# Side-chain swaps in a minibinder against GreB

The target was the bacterial transcription elongation factor GreB.

Target sequence: MARKNSSQGSNNNSQGQQQHYMTPKGYATLEKELHWLLHDERPKIVEIVSWAAGNGDRSENGDYIYNKKRLREIDCRVRYLTKKLENTTIVDPRSQQNLERVYFGAKVTYIREDEREVTVHLVDVDEADFREGRINWRSPVGIALMKAEEGDVVKVRVDGGIEEIEIIEISYPLEG

Starting minibinder: MEERIEELLELAKNAKDREEFADYSDQFNEAMTMYFYWPGGGDDEELEEYLLQRLYSIQWRFL

Structure prediction before any mutation:
């Protein structure tokens, strides 16, 4: 039997223990998506599938096949979001304003060896948006930045090697 | 499904700029959700983490 699904990580301790955090904005965004899927999108697709099923041969009906696939995708997403929202602790930046080190939710500006200055916002994987600078806090750069202070030089470790970066600024944005 | 994830990792590795990487990254995240959270699907946290870290190694090039 493969490894069981243990909730042991919810309580503590061991190295690598996984805590499931989200920002208040990220959590609300996922709640809004879940609500939209359950109350707007899924009912619409169910209606289309029902209409298409009445058109005869289901195996050759493109509307039926396409929308059945969409319905399965919705159900997959609903299952995921439901589990995610049930197992997540909200970390509110209002409680983080006195922090001087990088933790979940930090917005960090660093300088790379090629002198590029980059700003990232360390969030949950489901809040990640590369274009907006929102990066999974468990990614290599997130791991390297954890617990560091402004002025620290830390090592980012990826398959291609190690690069040192210097932390310029840390903040916990309230907008959100 | 796992084949699609591997395809997206290869596409992301060969991305020519940030925008192209971002497109593949978005598709990768969607495929990951479908693979690991499909009803009756796999429950392999080690594989999930491994695949995420492979994307993040590529992502570092663009950060």
């Amino acid at each position: 039997m493969a490894r069981k699904n243990s909730s042991q990580g919810s309580n503590n301790n061991s190295q690598g223990q996984q805590q499931h955090y989200m920002t208040p904005k990220g959590y609300a965004t996922l709640e809004k998506e879940l609500h939209w899927l359950l109350h707007d999108e899924r009912p619409k697709i169910v209606e289309i599938v029902s209409w298409a099923a009445g058109n005869g041969d289901r195996s050759e009906n493109g509307d039926y096949i396409y929308n059945k696939k969409r319905l399965r995708e919705i159900d997959c997403r609903v299952r995921y979001l439901t589990k995610k929202l049930e197992n997540t602790t909200i970390v509110d930046p209002r409680s983080q304003q006195n922090l001087e080190r990088v933790y979940f939710g930090a917005k960090v500006t660093y300088i790379r060896e090629d002198e590029r200055e980059v700003t990232v916002h360390l969030v949950d994987v489901d809040e990640a948006d590369f274009r907006e600078g929102r990066i999974n806090w468990r990614s290599p750069v997130g791991i390297a930045l954890m617990k560091a202070e402004e002025g620290d030089v830390v090592k980012v470790r990826v398959d291609g090697g190690i690069e040192e970066i210097e932390i310029i600024e840390i903040s916990y944005p309230l907008e959100g | 499904m796992e084949e699609r994830i591997e395809e997206l990792l290869e596409l992301a590795k060969n991305a020519k700029d940030r925008e192209e990487f971002a497109d593949y990254s978005d598709q990768f995240n969607e495929a990951m959700t479908m693979y690991f959270y499909w009803p009756g699907g796999g429950d392999d946290e080690e594989l999930e983490e491994y695949l995420l870290q492979r994307l993040y190694s590529i992502q570092w090039r663009f950060l």

All structures and changes in binding were predicted computationally, and none was measured experimentally.

## Y56Q

Y56, in the binder's third helix, hydrogen-bonded to GreB N136 and lay against N136, S139 and P140. Swapping it for glutamine left predicted affinity about level, and the starting design remained the current lead. Q56 lost target P140 but kept the hydrogen bond, while binder S57 reached target V158. The retained bond may explain why the ring was dispensable.

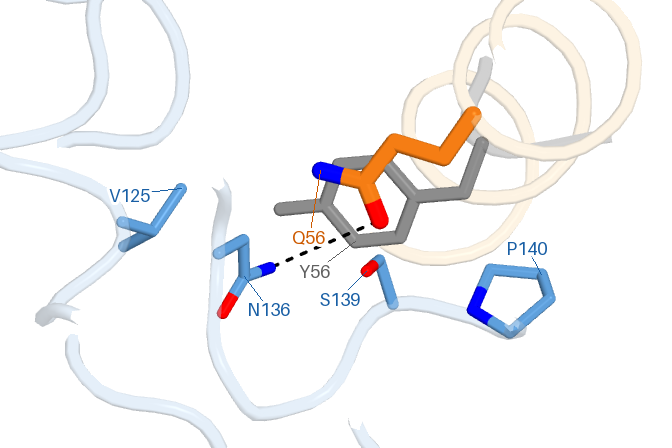
Y56Q beside GreB N136, S139 and P140, with the old side chain gray, the new one orange and target residues blue. Only one of the repeated predictions is pictured each time, with dashes for its possible hydrogen bonds; the description keeps to bonds found in a majority of the models.

## E48K and W60Y

In helix 3, E48 had no stable partner, whereas W60 sat among GreB Y110, R112, V141, V156, V158, E163 and I165. The double mutant came out ahead in the prediction, and both swaps were carried forward. Y60 gave up target Y110 and I165, kept a backbone hydrogen bond to R112 and added a hydrogen bond to E163. K48 only grazed target Y80. Tyrosine plausibly suited a valine-lined pocket with a polar rim, although neither swap was tested alone.

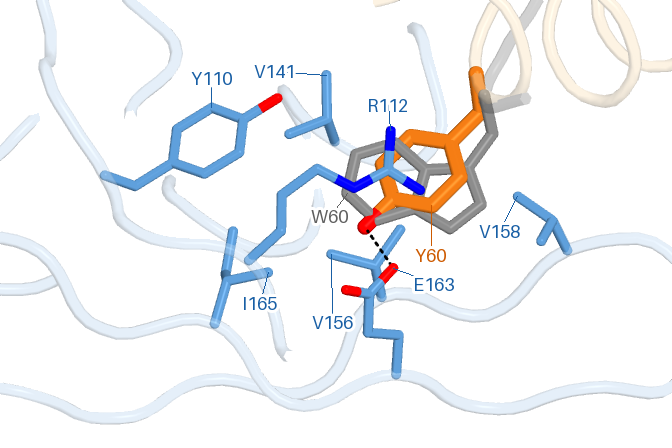
W60Y among GreB Y110, R112, V141, V156, V158, E163 and I165.

## D44N, E46Q, F62M and L63V

Binder D44, in a loop, and E46, in helix 3, made no consistent contact. At the C-terminus, F62 touched GreB F130, and L63 touched F130 and I135. Predicted affinity fell with these swaps. M62 and V63 both still met target F130, but V63 exchanged I135 for V118, and binder Q53 lost its hydrogen bond to the target's R138 backbone. Valine may have been too short, though the blame could be shared.

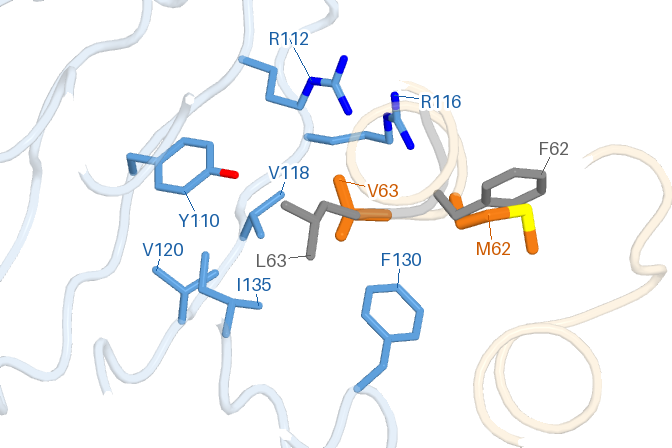
L63V and F62M near GreB R116, V118, F130 and I135.

## R18N and L63R

R18, in helix 2, rested on GreB F130, as did L63, which also touched I135 and bonded to R116 through its backbone. The calculation disfavored this pair. N18 stayed on target F130, while R63 left I135 for V118 and formed hydrogen bonds to R112 and the F130 backbone. These bonds apparently did not repay the cost of placing a charge on a nonpolar patch.

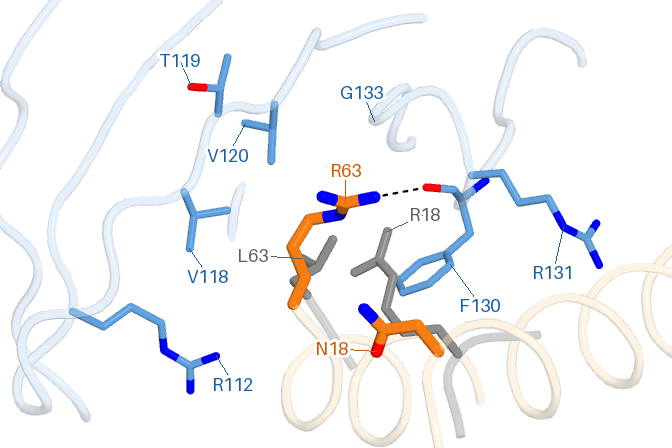
L63R and R18N with GreB R112, V118, V120 and F130.

## Y37L

Near the end of helix 2, Y37 leaned on GreB Y80 and made a backbone hydrogen bond to R79. Predicted affinity rose with leucine, and this mutant became the current lead. Binder L37 met target R77 instead, while binder L52 and L63 gained target V125 and V120, respectively. The benefit may have come from a reseating of the binder more than from leucine's own contact.

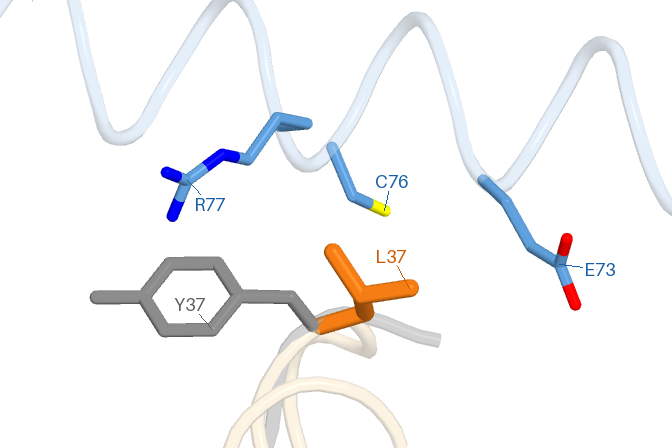
Y37L near GreB E73, C76 and R77, with the old binder laid onto the new pose.

## M32H and S57T

M32, in helix 2, had no regular partner. S57, in helix 3, touched GreB D159 and hydrogen-bonded to its backbone. Together the swaps were computed to be about neutral, and they were not kept. H32 stayed off the target, and T57 lost the bond but touched both V158 and D159 of GreB, perhaps an even trade.

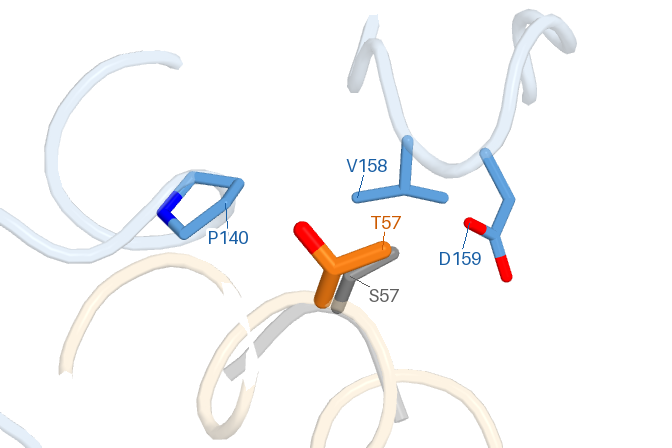
S57T beside GreB P140, V158 and D159.

## D26N and L52H

D26, in helix 2, formed a salt bridge with GreB R131, and L52, in helix 3, lay against target V125. This mutant came out behind in the prediction. N26 merely brushed target D129, F130 and R131, and H52 hardly reached V125. Binder Q53 and S57 also lost their hydrogen bonds. Removing the charge opposite the arginine was a likely cost, inseparable here from the weaker nonpolar contact.

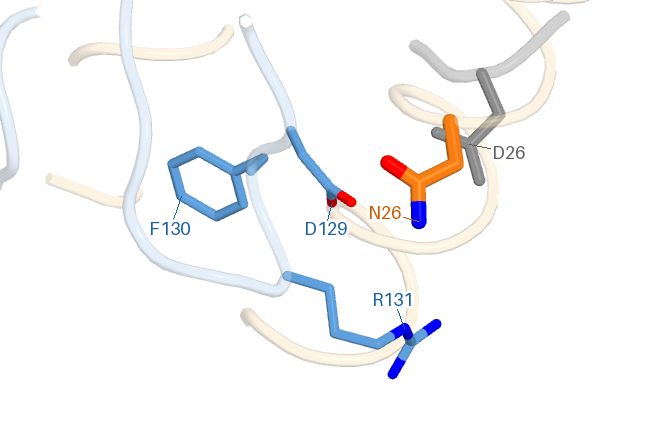
D26N facing GreB D129, F130 and R131.

## A22M, E49K, Q59R and L63M

Binder A22 (helix 2), Q59 (helix 3) and L63 all touched GreB F130, with A22 also against target R131. E49, in helix 3, had no lasting contact. Predicted affinity fell sharply. The mutant could not be placed reliably on the target, so contacts offered no explanation. Crowding by methionine where alanine had fitted was one possibility.

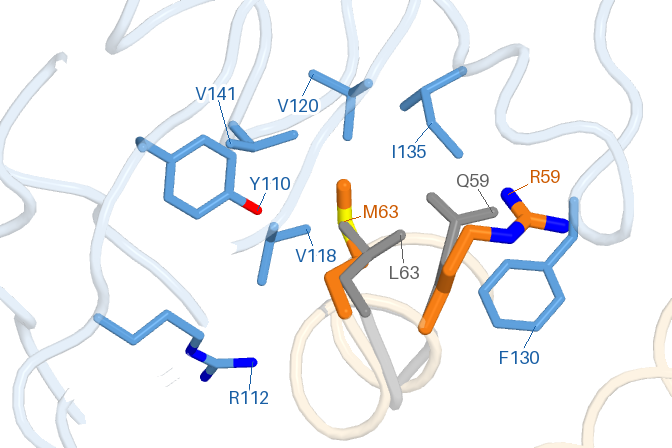
L63M and Q59R near GreB V120, F130 and I135, with the mutant laid onto the earlier design's pose.

## E45H, K48Y, L52W and Q59D

Along helix 3, E45 had no stable partner, K48 skimmed GreB Y80, L52 touched target V125, and Q59 touched target F130. The combination was computed to be strongly unfavorable. W52 and D59 kept those partners, but the binder shifted, separating its A22 from target F130 and its L37 from target R77. The bulky tryptophan or the acid beside an aromatic ring could have driven the shift.

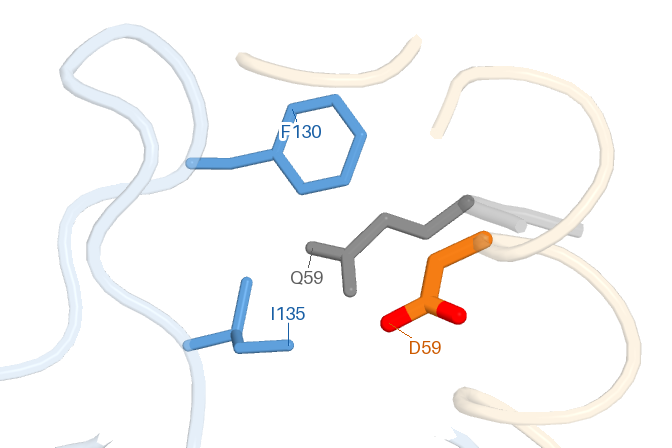
Q59D beside GreB F130 and I135.

## S57T

This mutant isolated the swap at S57, whose hydrogen bond went to the backbone of GreB D159. It finished about even with the current lead in the prediction and was set aside. T57 still touched target D159 without bonding to it, which suggested that the bond contributed little.

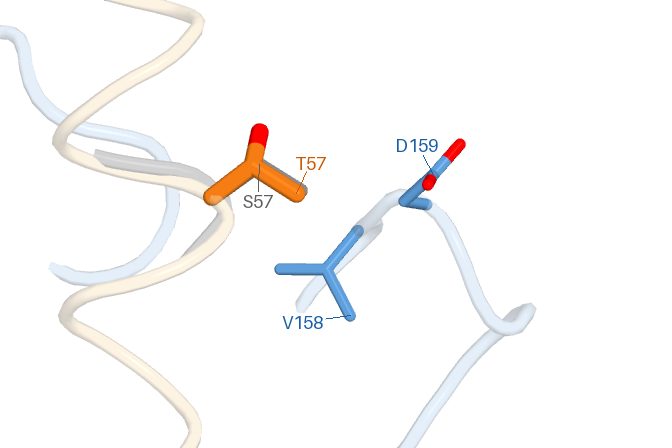
S57T next to GreB V158 and D159.

## E19Y

E19 was another helix 2 acid paired with GreB R131. With tyrosine in its place, predicted affinity fell. Y19 found no stable partner, and farther away binder Q53 lost its bond to target R138 and L63 left target V120. As a lone swap, this pointed to the value of the salt bridge, which a neutral ring could not supply.

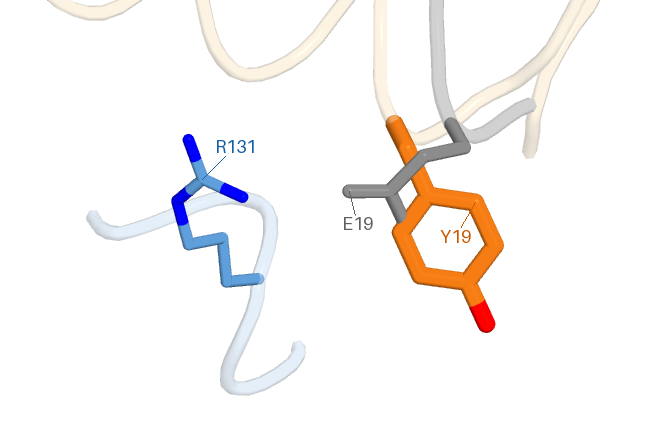
E19Y opposite GreB R131.

## F21Q, L37M, P39Y and Y60L

In helix 2, F21 touched GreB F130 and binder L37 touched target R77. P39, in the following loop, met target C76, and Y60 occupied the valine-lined pocket. The mutant came out far behind in the prediction. Q21 and M37 kept their partners, but Y39 lost its contact, and L60 lost target R112, V141 and E163 while gaining P140. The missing ring at position 60 was a plausible cause, though not an isolated one.

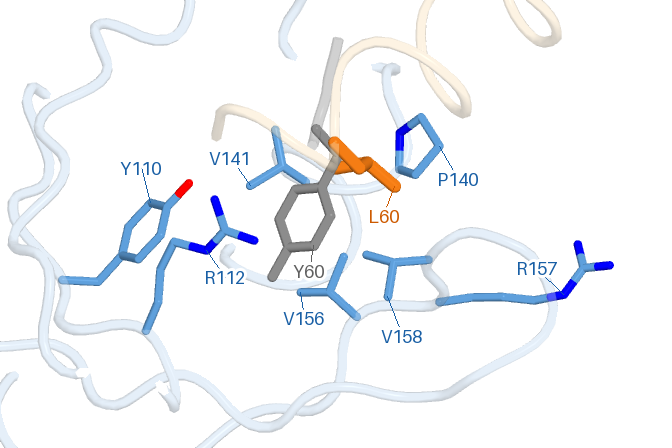
Y60L among GreB R112, P140, V141, V156 and V158.

## D26W and S57N

Binder D26 paired with GreB R131, and S57 bonded to the target's D159 backbone. These swaps were disfavored by the calculation. N57 preserved its bond and added target V158, whereas W26 lost the salt bridge and only grazed target D129. As with D26N, the missing acid seemed the likelier cost.

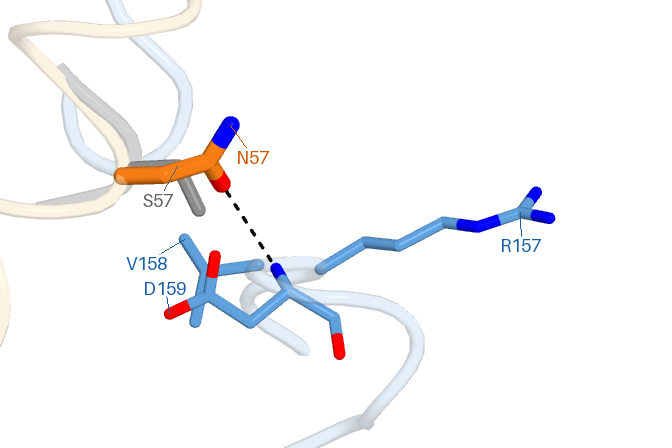
S57N beside GreB R157, V158 and D159.

## A22T, D26L, E49Q and L52F

Binder A22 sat against GreB F130 and R131, D26 bridged to that arginine, L52 touched target V125, and E49 had no consistent partner. A large fall in predicted affinity followed. T22 added a hydrogen bond to the target's R131 backbone and F52 stayed on V125, but L26 could form no salt bridge, and binder L37 left target R77. Lost charge pairing probably contributed again, perhaps compounded by bulk at positions 22 and 52.

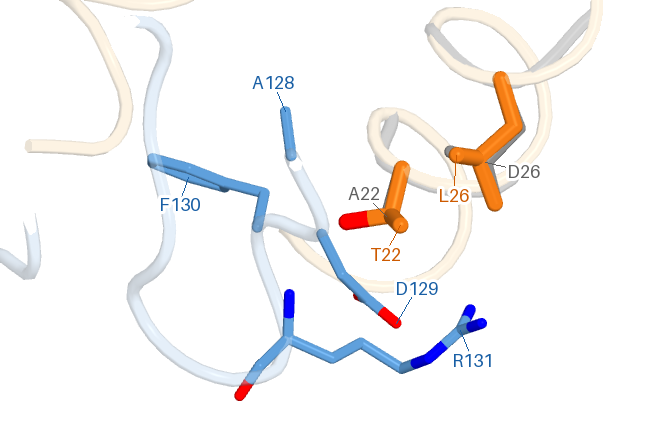
A22T and D26L near GreB A128, D129, F130 and R131, with the old binder laid onto the new pose.

## A22D and Q59L

Binder A22 and Q59 both met GreB F130, and A22 also met target R131. The calculation strongly disfavored the pair. L59 stayed on the ring, while D22 left it and formed a salt bridge with target R131. Binder E19 lost its own bridge, so the added acid may simply have competed with an established one. The share due to Q59L was unresolved.

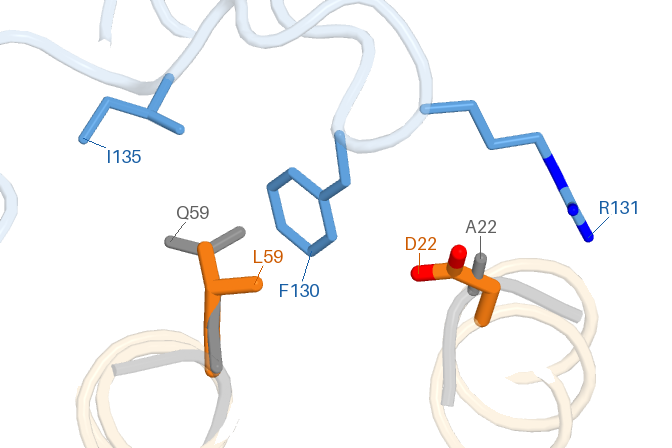
A22D and Q59L around GreB F130, R131 and I135.

## L63K

The terminal L63 nestled against GreB V120, F130 and I135, with a backbone hydrogen bond to R116. Lysine alone put the mutant far behind in the prediction. K63 abandoned the nonpolar patch and merely lay against target R116, and binder A22, L37 and W38 also lost contacts. The leucine appeared to be a hydrophobic anchor that helped seat the whole binder.

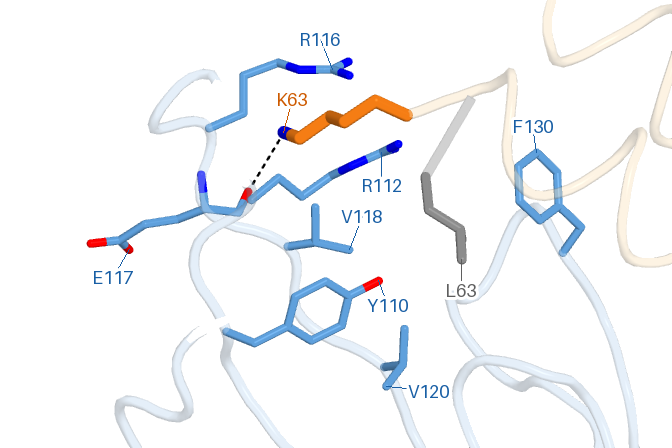
L63K near GreB R116, V118, V120 and F130.

## A31V, M32H, L37Y and P39A

A31 and M32, in helix 2, had no stable target contacts, while binder L37 touched GreB R77 and P39 touched target C76. This set was computed to be favorable, and the mutant became the current lead. The restored Y37 returned to target Y80, A39 only skimmed C76, and V31 and H32 stayed off the interface. Binder W38 moved from target K69 and R72 to target L37, I74 and R77. Removing proline may have freed the tryptophan to settle there. Leucine had earlier been favored over tyrosine, so the gain probably depended on the accompanying swaps.

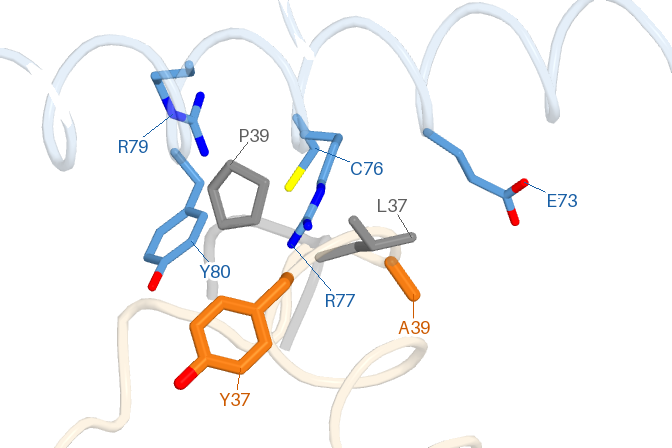
Binder swaps L37Y and P39A beside GreB C76, R77 and Y80.

## Y60F and L63I

Y60 filled its pocket and hydrogen-bonded to GreB E163, while L63 covered target V120, F130 and I135. Predicted affinity hardly moved, and the current lead was retained. F60 kept the same neighbors without the E163 bond, and I63 still touched target F130 and I135. An aromatic ring and a leucine-sized hydrophobe seemed sufficient, with the hydroxyl adding little, unless the two swaps offset each other.

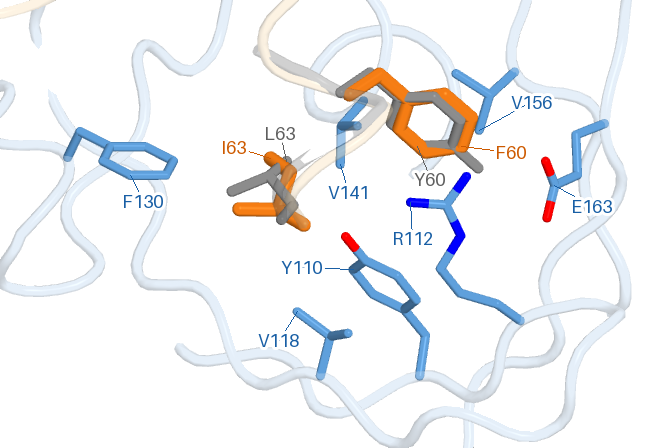
Y60F and L63I with GreB R112, F130, V141, V156 and E163.

## L63R

Arginine was introduced alone at L63, which lay on GreB V120, F130 and I135. The mutant came out behind in the prediction. R63 touched target V118 and V120 but lost F130, I135 and the backbone bond to R116. As with lysine, a long charged side chain appeared poorly matched to this patch.

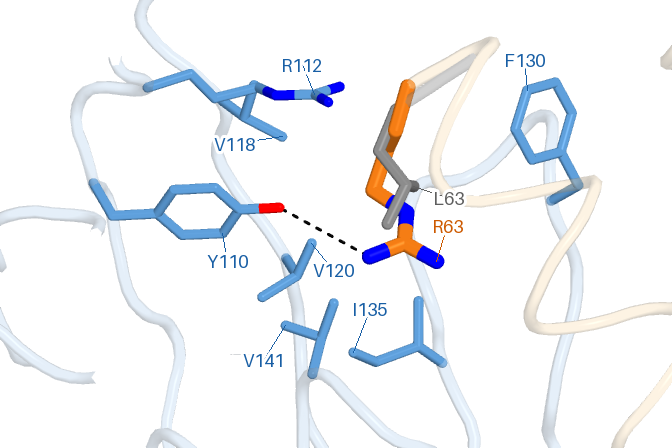
L63R among GreB V118, V120, F130 and I135.

## The final design and what the predictions favored

The best design carried A31V, M32H, P39A, E48K and W60Y, with position 37 back at tyrosine. It came out far ahead of the start in the prediction, with a confidently modelled interface.

Final sequence: MEERIEELLELAKNAKDREEFADYSDQFNEVHTMYFYWAGGGDDEELKEYLLQRLYSIQYRFL

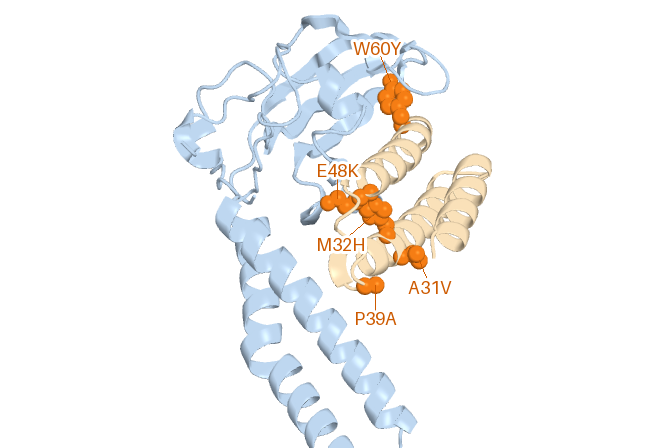
The final complex, with GreB pale blue, the binder pale orange and side chains that differ from the start as orange spheres.

The predictions favored a binder built around GreB F130 and R131. Binder R18, F21, A22, Q59 and L63 surrounded the phenylalanine, while E19, D23 and D26 paired with the arginine. Acids were preferred at 19 and 26, and alanine at 22, although only position 19 was tested alone.

Hydrophobic anchors near the binder's C-terminus were also favored. Position 60 suited tyrosine or phenylalanine against target V141, V156 and V158, and position 63 suited leucine or isoleucine against target F130 and I135. Binder Y37 and W38 covered the target's helical surface around I74, R77 and Y80, where the preferred residue at 37 seemed to depend on its neighbors. Binder Q53, Y56 and S57 supplied hydrogen bonds, with glutamine tolerated at 56 and threonine at 57.

The calculations argued most directly against a positive charge at binder position 63 and against replacing the acid at 19. Combined swaps also cautioned against neutralizing D26, enlarging or charging A22, replacing L52 or Q59, and removing the ring at 60. New hydrogen bonds or salt bridges did not raise predicted affinity in mutants that gave up these established contacts.